# A nanobody against a bacterial coiled-coil protein

A helical surface poses a mixed problem for a binder. Hydrocarbon side chains lie among acids and bases, so covering a greasy patch also means approaching charges that need water or a partner. Here the target is a bacterial coiled coil domain-containing protein, and the binder is a nanobody, numbered sequentially rather than by an antibody scheme. All structures and binding effects, however plausible, are computed rather than measured.

Target sequence: MSEQRDAFVQKLKAKIDEWNAEIDRLNAKAEQVGAEAKMEYLQQVEEIKKHRDDALQKMEQLQEAGEGAWEDMKSGVEMAVDSMVQAAKSARERFK

Starting nanobody: EVQLVESGGGLVQAGGSLRLSCVASGISLDKTYLAWYRQPPGNERDWVATIFGKVTFYADSVKGRFTVSRDNAKNTLYLQMNSLEPEDTATYYCWDHDARIWGQGTLVTVSS

The predicted pose of the binder on its target:
């Protein structure tokens, strides 16, 4: 029970690390461009952070959830975190 | 000027406790992703703990012994370290991922 919750939390941390790596790649690209293009990059990072905020809110709700609600909430939390990661990847691909 | 300044390190015997602080200036620590890392002498910097909003994550080696927390009113990130072991000896750094800034580090030495 707590081992299953621990394993799921580790999975979420790995996805957050993946998100951070994508953001790092975006920031590195932003440093390669002129000031106007850099501002556009930074605006995209801020929009991507809205996906992060949604995922975080769901993760906080899951952390507060009792044992019964935990299973009902898991897939929604994982989907929100995956969407967060995909938004960062899509933005990075757009600014290649 | 934007800075993160760690403090609270020192020499402690195995089994002891320390509380590290990381005070920010020029930026707010109410951001969502903050972490503690540590660098043992002669080794690479290792991840210790992350606080993401109110959600916390810990490396397996410190889980149950260390607690990360944040006090937004004091603009400070904390690491409470209990049941310290000699293997916890390292320079400890705070990291603000959004600002992409490291603190200067604070040395923790755990004697056996």
């Amino acid at each position: 029970m707590s081992e299953q919750r621990d394993a799921f939390v580790q999975k979420l941390k790995a996805k957050i690390d993946e998100w951070n790596a994508e953001i790092d790649r975006l920031n590195a690209k932003a440093e390669q461009v002129g000031a106007e293009a850099k501002m556009e990059y930074l605006q995209q990072v801020e929009e991507i952070k809205k996906h992060r905020d949604d995922a975080l809110q769901k993760m906080e709700q899951l952390q507060e959830a009792g044992e019964g609600a935990w299973e009902d909430m898991k897939s929604g939390v994982e989907m929100a975190v995956d969407s967060m990661v995909q938004a960062a990847k899509s933005a990075r691909e757009r600014f290649k | 000027e934007v800075q993160l300044v760690e403090s609270g390190g020192g020499l402690v015997q195995a089994g002891g406790s320390l509380r590290l602080s990381c005070v920010a200036s020029g930026i707010s620590l109410d951001k969502t992703y903050l972490a503690w890392y540590r660098q043992p002498p002669g080794n690479e910097r290792d991840w210790v703990a992350t606080i993401f909003g109110k959600v916390t994550f810990y490396a397996d080696s410190v889980k149950g012994r260390f607690t990360v927390s944040r006090d937004n009113a004091k603009n400070t990130l904390y690491l409470q370290m209990n049941s310290l072991e000699p293997e916890d000896t390292a320079t400890y750094y705070c990291w603000d991922h959004d600002a992409r800034i490291w603190g200067q580090g604070t040395l923790v030495t755990v004697s056996s």

Each mutant is made from, and compared with, the best design so far, initially the starting nanobody. Changes always refer to the binder.

## 1. F52D/K54R

In CDR2, F52 rests against the target's I16, R52, L56 and M59. Binder K54 touches target E60 and hydrogen-bonds through its backbone to E60 and Q63. The mutant's predicted affinity comes out far behind, with no dependable binding geometry. Burying a carboxylate among hydrocarbons is probably costly, though the two changes cannot be separated.

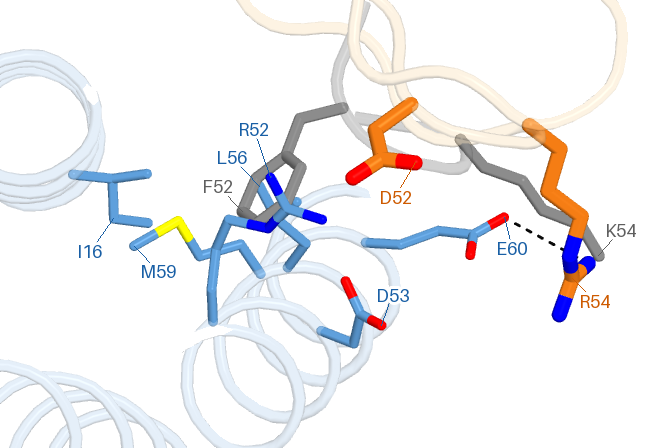
F52D/K54R near target I16, R52, L56, M59 and E60, with old side chains gray, new ones orange and target residues blue. Only one of the repeated predictions is pictured each time, with dashes for its possible hydrogen bonds; some don't hold up in repeat predictions, and the text doesn't count them.

## 2. R100L

R100 in CDR3 forms a salt bridge with target D24 and touches N27. After R100L, the predicted affinity is much lower, and the nanobody's placement is uncertain. Leucine offers these polar neighbours neither charge nor hydrogen bonds, which may explain the loss.

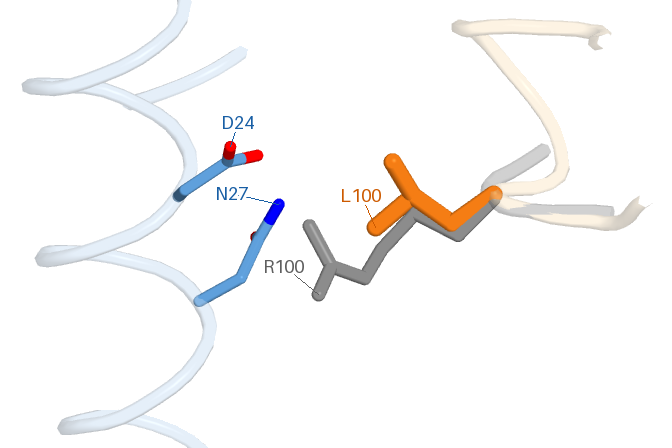
R100L, overlaid on the earlier pose, beside target D24 and N27.

## 3. Y33W/F57T

Y33 in CDR1 lies against target I16 and N20 and hydrogen-bonds to D17, while F57 in CDR2 covers target V9, K13 and I16. In this mutant, the modelled interaction is greatly weakened, and no clear arrangement emerges. Tryptophan lacks the tyrosine hydroxyl and threonine covers less surface than phenylalanine, so either could be responsible.

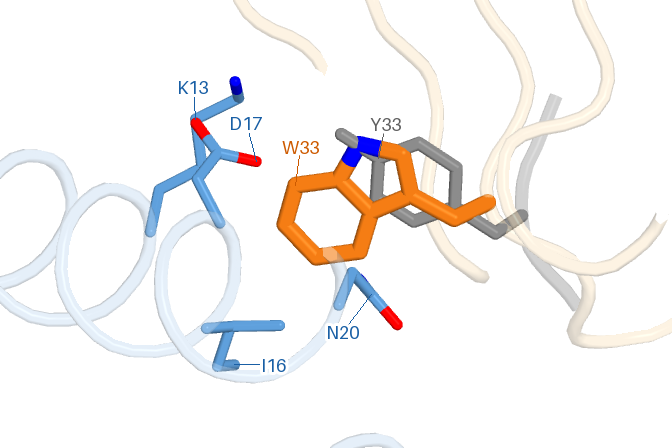
Y33W among target K13, I16, D17 and N20.

## 4. D98K

D98 in CDR3 forms a salt bridge with target R52. Per the model, binding after D98K moves sharply downward, leaving no reliable pose. Lysine would bring a positive charge toward the arginine, making repulsion a likely cause.

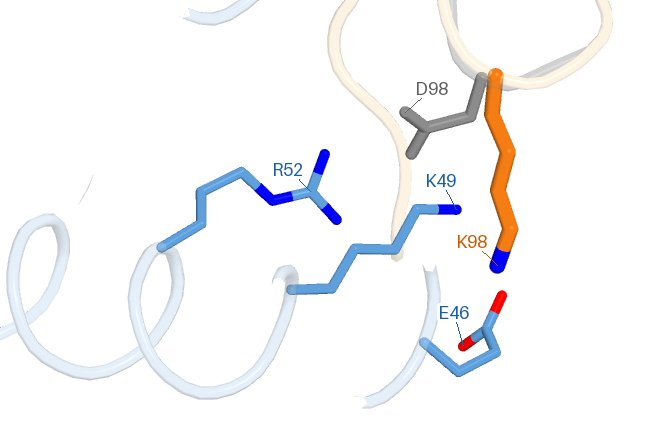
D98K, overlaid on the earlier pose, near target E46, K49 and R52.

## 5. G53Y

G53 in CDR2 only grazes target L56 and E60. The predicted affinity of G53Y comes out behind that of the best design so far, and its contacts cannot be read reliably. A ring may crowd the helix, or the loop may need glycine's backbone freedom.

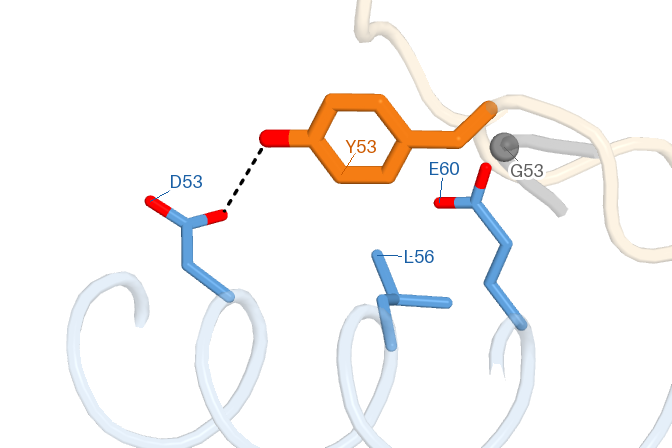
G53Y beside target D53, L56 and E60.

## 6. T50H

T50 in CDR2 sits against target K13, as does the binder's framework residue W47. After T50H, the computed affinity is lower, with the docking left in doubt. Imidazole may be too bulky for the space beside the lysine.

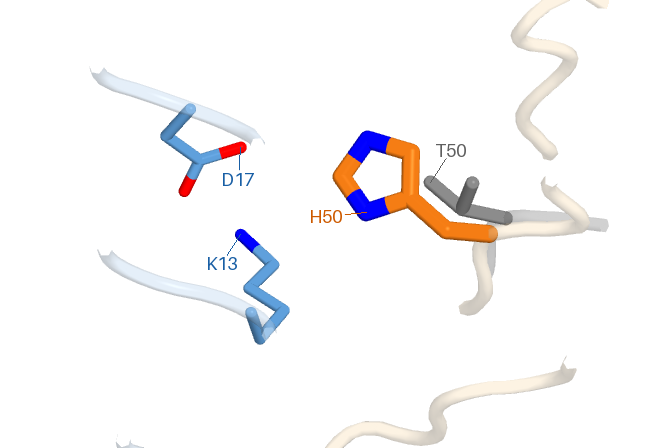
T50H near target K13 and D17.

## 7. F52N

Asparagine replaces the CDR2 ring that contacts target I16, R52, L56 and M59. In the F52N mutant, the predicted interaction is weakened, and no convincing complex forms. A small polar amide is presumably a poor cover for this broad, mostly hydrophobic patch.

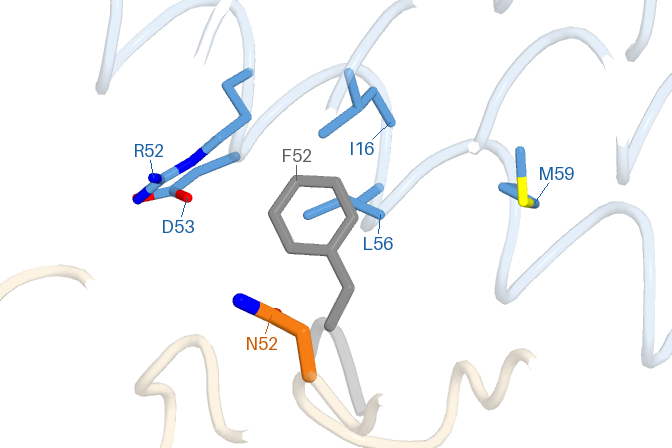
F52N among target I16, R52, L56 and M59.

## 8. F57D/D98Q

These changes replace the CDR2 ring over target V9, K13 and I16 and the CDR3 acid paired with target R52. Modelled binding moves steeply downward, without a trustworthy pose. Aspartate might pair with K13 but seems ill suited to the valine and isoleucine; the share due to D98Q is unknown.

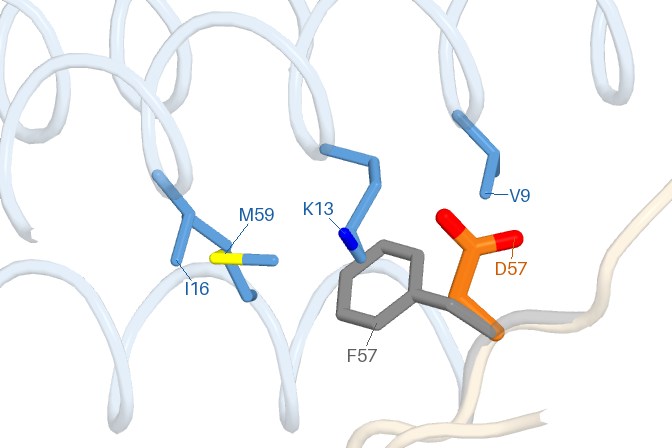
F57D, overlaid on the earlier pose, near target V9, K13 and I16.

## 9. V55F

V55 in CDR2 leans on target M59 and E60. The predicted affinity of V55F comes out about even, and the change is not kept. The ring retains those neighbours and also reaches target V9, L56 and Q63. Binder K54 gains a salt bridge to target E64, while binder F57 picks up target Q10 but loses I16. The gains and the loss may cancel.

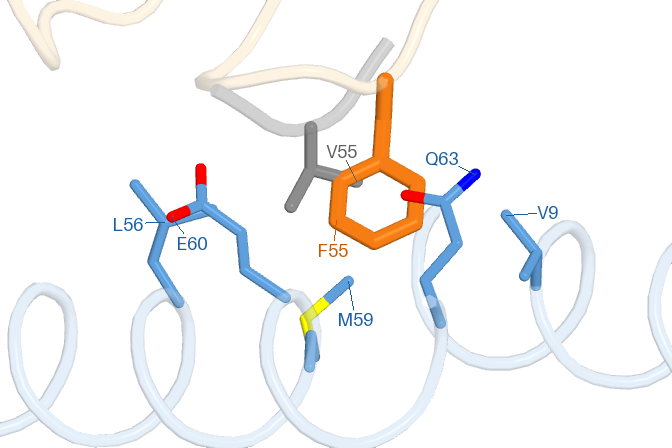
V55F with target V9, L56, M59, E60 and Q63.

## 10. G53Q

Glutamine replaces the CDR2 glycine that brushes target L56 and E60. After G53Q, the expected affinity is lower, and the binding mode is unclear. A flexible polar chain fares like tyrosine, suggesting a need for glycine's small size or unusual backbone angles.

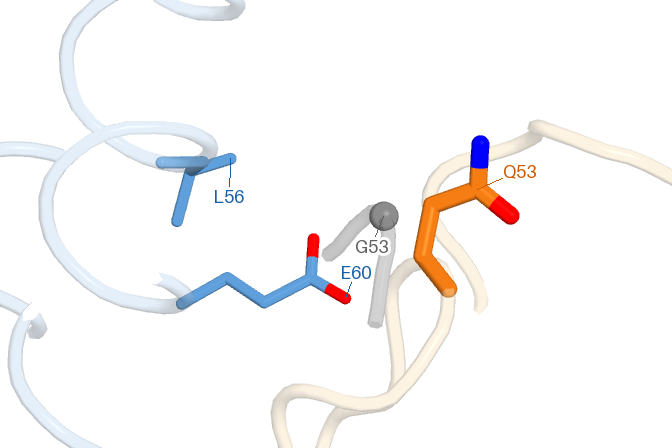
G53Q beside target L56 and E60.

## 11. V55Y/D98R

V55 in CDR2 touches target M59 and E60, and D98 in CDR3 pairs with target R52. In the double mutant, the computed interaction is severely weakened, with no settled orientation. Arginine plausibly repeats the charge conflict of D98K, so the tyrosine cannot be judged separately.

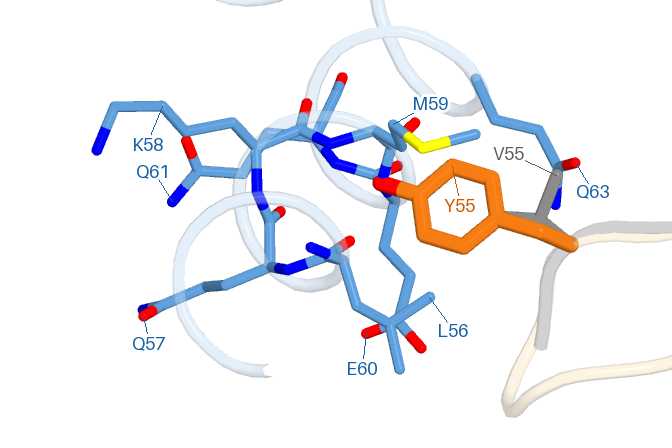
V55Y, overlaid on the earlier pose, near target L56, M59, E60 and Q63.

## 12. V55R

Arginine takes the place of the CDR2 valine against target M59 and E60. Per the model, binding moves far downward, and the contacts are unresolved. Although the glutamate offers an opposite charge, nonpolar contact with the methionine may matter more.

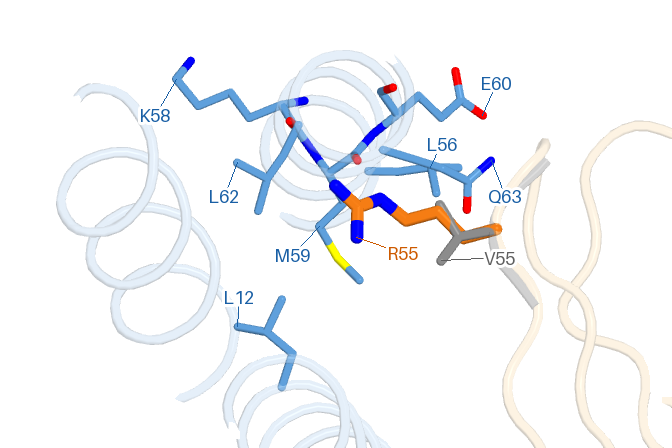
V55R, overlaid on the earlier pose, near target L56, M59, E60 and Q63.

## 13. F57V

Valine replaces the CDR2 ring spanning target V9, K13 and I16. The predicted affinity of F57V comes out far behind, with no credible pose. Hydrophobicity alone appears insufficient, perhaps because valine cannot reach across successive helical turns.

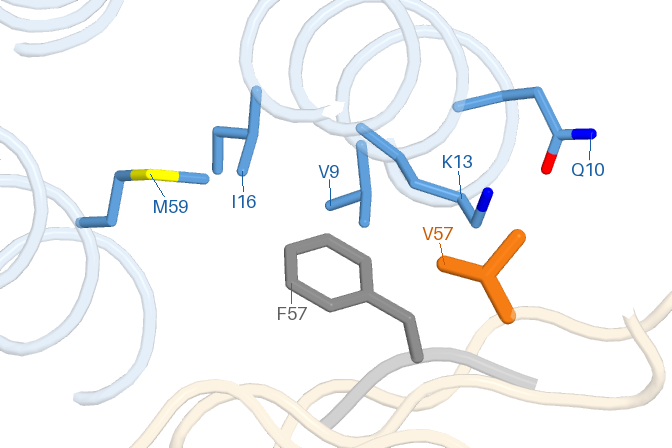
F57V near target V9, K13 and I16.

## 14. V55S

Serine replaces the CDR2 valine that meets target M59 and E60. After V55S, the modelled affinity is much lower, and the nanobody has no well-defined position. With phenylalanine tolerated but arginine and serine not, this position seems to need a nonpolar side chain.

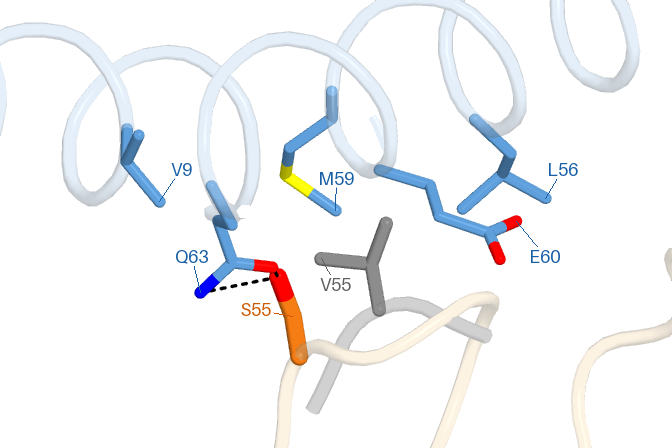
V55S near target L56, M59, E60 and Q63.

## 15. T32S/H97Q

T32 in CDR1 makes no persistent target contact. H97 in CDR3 touches target N20 and I23 and hydrogen-bonds to D24. In this mutant, the predicted interaction is strengthened, and both changes enter the best design so far.

S32 likewise has no steady partner. Q97 keeps the N20 contact and the D24 hydrogen bond but gives up I23, and binder Y33 loses target N20. These contacts do not explain the gain, and neither change can be credited alone.

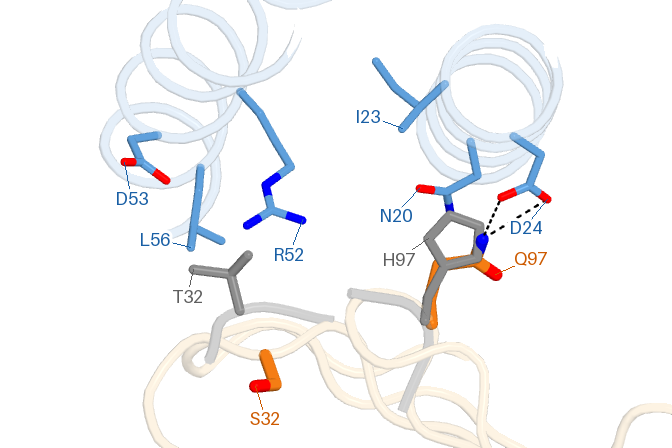
T32S/H97Q with target N20, I23, D24, R52, D53 and L56.

## 16. K31Q/F52K

K31 in CDR1 lightly touches target R52, while F52 in CDR2 covers target I16, R52, L56 and M59. Computed binding moves downward relative to the T32S/H97Q design, which is retained.

Q31 has no lasting contact. Binder K52 forms a salt bridge with target D53 and, of the ring's partners, keeps only L56. Binder Y33 and F57 now meet L56 too, and Y33 touches target R52. However, Y33 loses hydrogen bonds to target K13 and D17, and binder K54 loses its backbone bond to target Q63. The new ion pair apparently cannot pay for this rearrangement, though K31Q may also contribute.

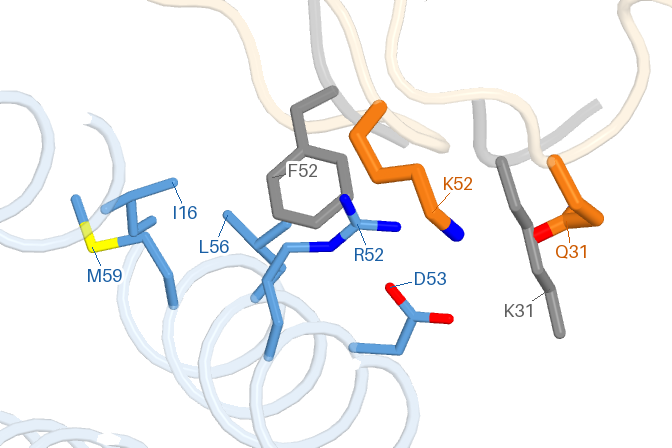
K31Q/F52K with target I16, R52, D53, L56 and M59.

## 17. D98Y

Tyrosine replaces the CDR3 aspartate that pairs with target R52. The predicted affinity of D98Y comes out far ahead, and it joins T32S/H97Q in the best design so far.

Y98 gives up the salt bridge and settles against target W19. Binder F52 now reaches W19 as well, and binder K31 gains packing and a salt bridge with target D53. Covering the tryptophan probably repays more than the lost ion pair. The trouble with D98K thus seems to lie in the added positive charge rather than the missing acid.

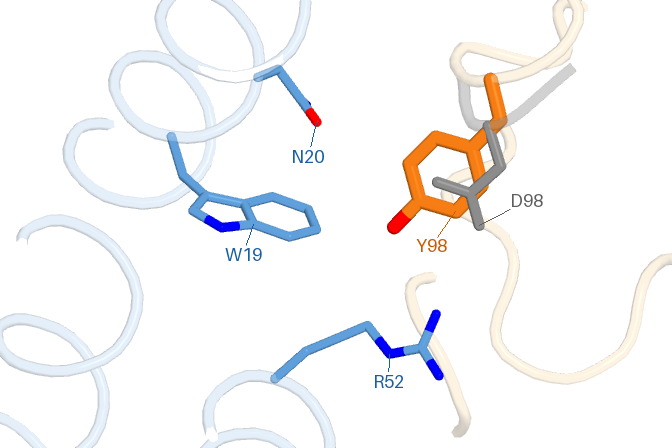
D98Y with target W19, N20 and R52.

## 18. F57Y

This change adds a hydroxyl to the CDR2 ring over target V9, K13 and I16. After F57Y, the predicted affinity is much lower, no secure pose is found, and phenylalanine stays. The hydroxyl may lack room or a hydrogen-bond partner; together with F57V, this suggests a close fit.

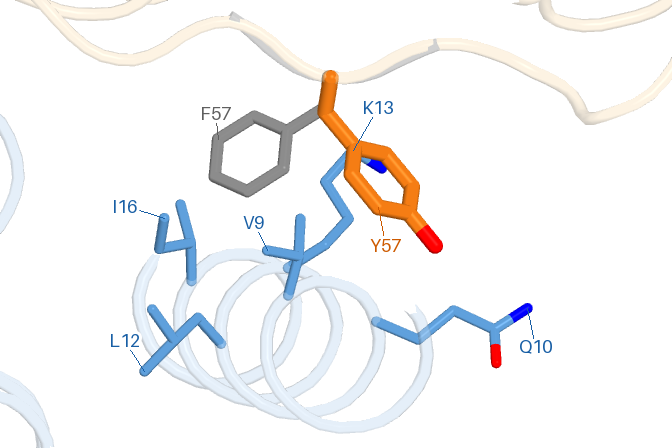
F57Y, overlaid on the earlier pose, near target V9, L12, K13 and I16.

## 19. F52L

F52 in CDR2 now contacts target I16, W19, R52, L56, M59 and M84. In the F52L mutant, the modelled interaction is greatly weakened, and the geometry becomes uncertain. Leucine is nonpolar, but probably lacks the broad, flat face needed to fill this space.

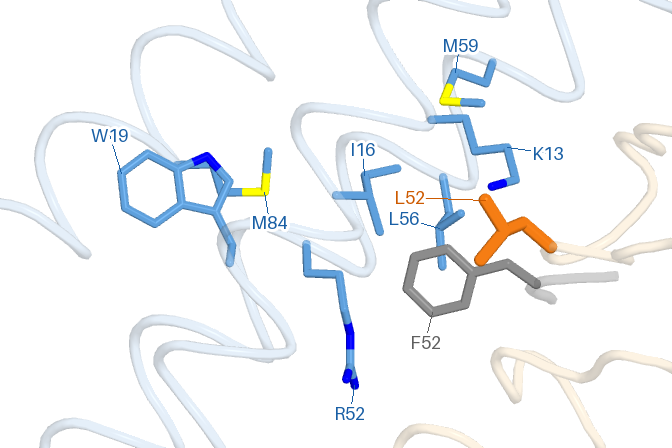
F52L among target I16, W19, R52, L56, M59 and M84.

## What this target wants

The best design overall is T32S/H97Q/D98Y, with a confidently modelled interface and predicted binding far stronger than at the start.

Final nanobody: EVQLVESGGGLVQAGGSLRLSCVASGISLDKSYLAWYRQPPGNERDWVATIFGKVTFYADSVKGRFTVSRDNAKNTLYLQMNSLEPEDTATYYCWDQYARIWGQGTLVTVSS

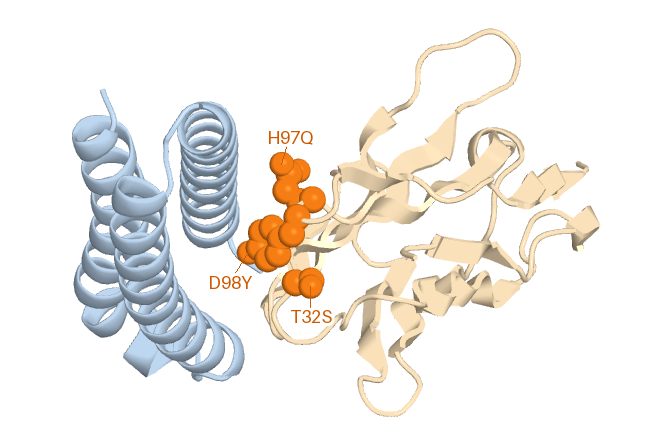
The final complex, with the target pale blue, the binder pale orange and side chains that differ from the start as orange spheres.

The predictions favor an aromatic core. Binder F52 fills the patch around target I16, W19, L56 and M59, binder F57 spans target V9, K13 and I16, and binder Y98 covers target W19. Binder position 55 suits valine or phenylalanine against target M59, while positions 53 and 50 do best with the original glycine and threonine.

Polar contacts surround this core, though their separate contributions are untested. Binder Y33 hydrogen-bonds to target K13 and D17, the binder's K54 backbone to target E60 and Q63, and binder T56 to Q63. Binder K31 pairs with target D53 despite lying near the like-charged R52. Binder Q97, favored together with S32, touches target N20. Arginine is preferred over leucine at binder position 100, although neither R100 nor Q97 shows a bond to target D24 in the final model.

On the binder, the predictions argue against smaller or more polar replacements for F52 and F57, serine or arginine at 55, added bulk at 50 or 53, and positive charge at 98.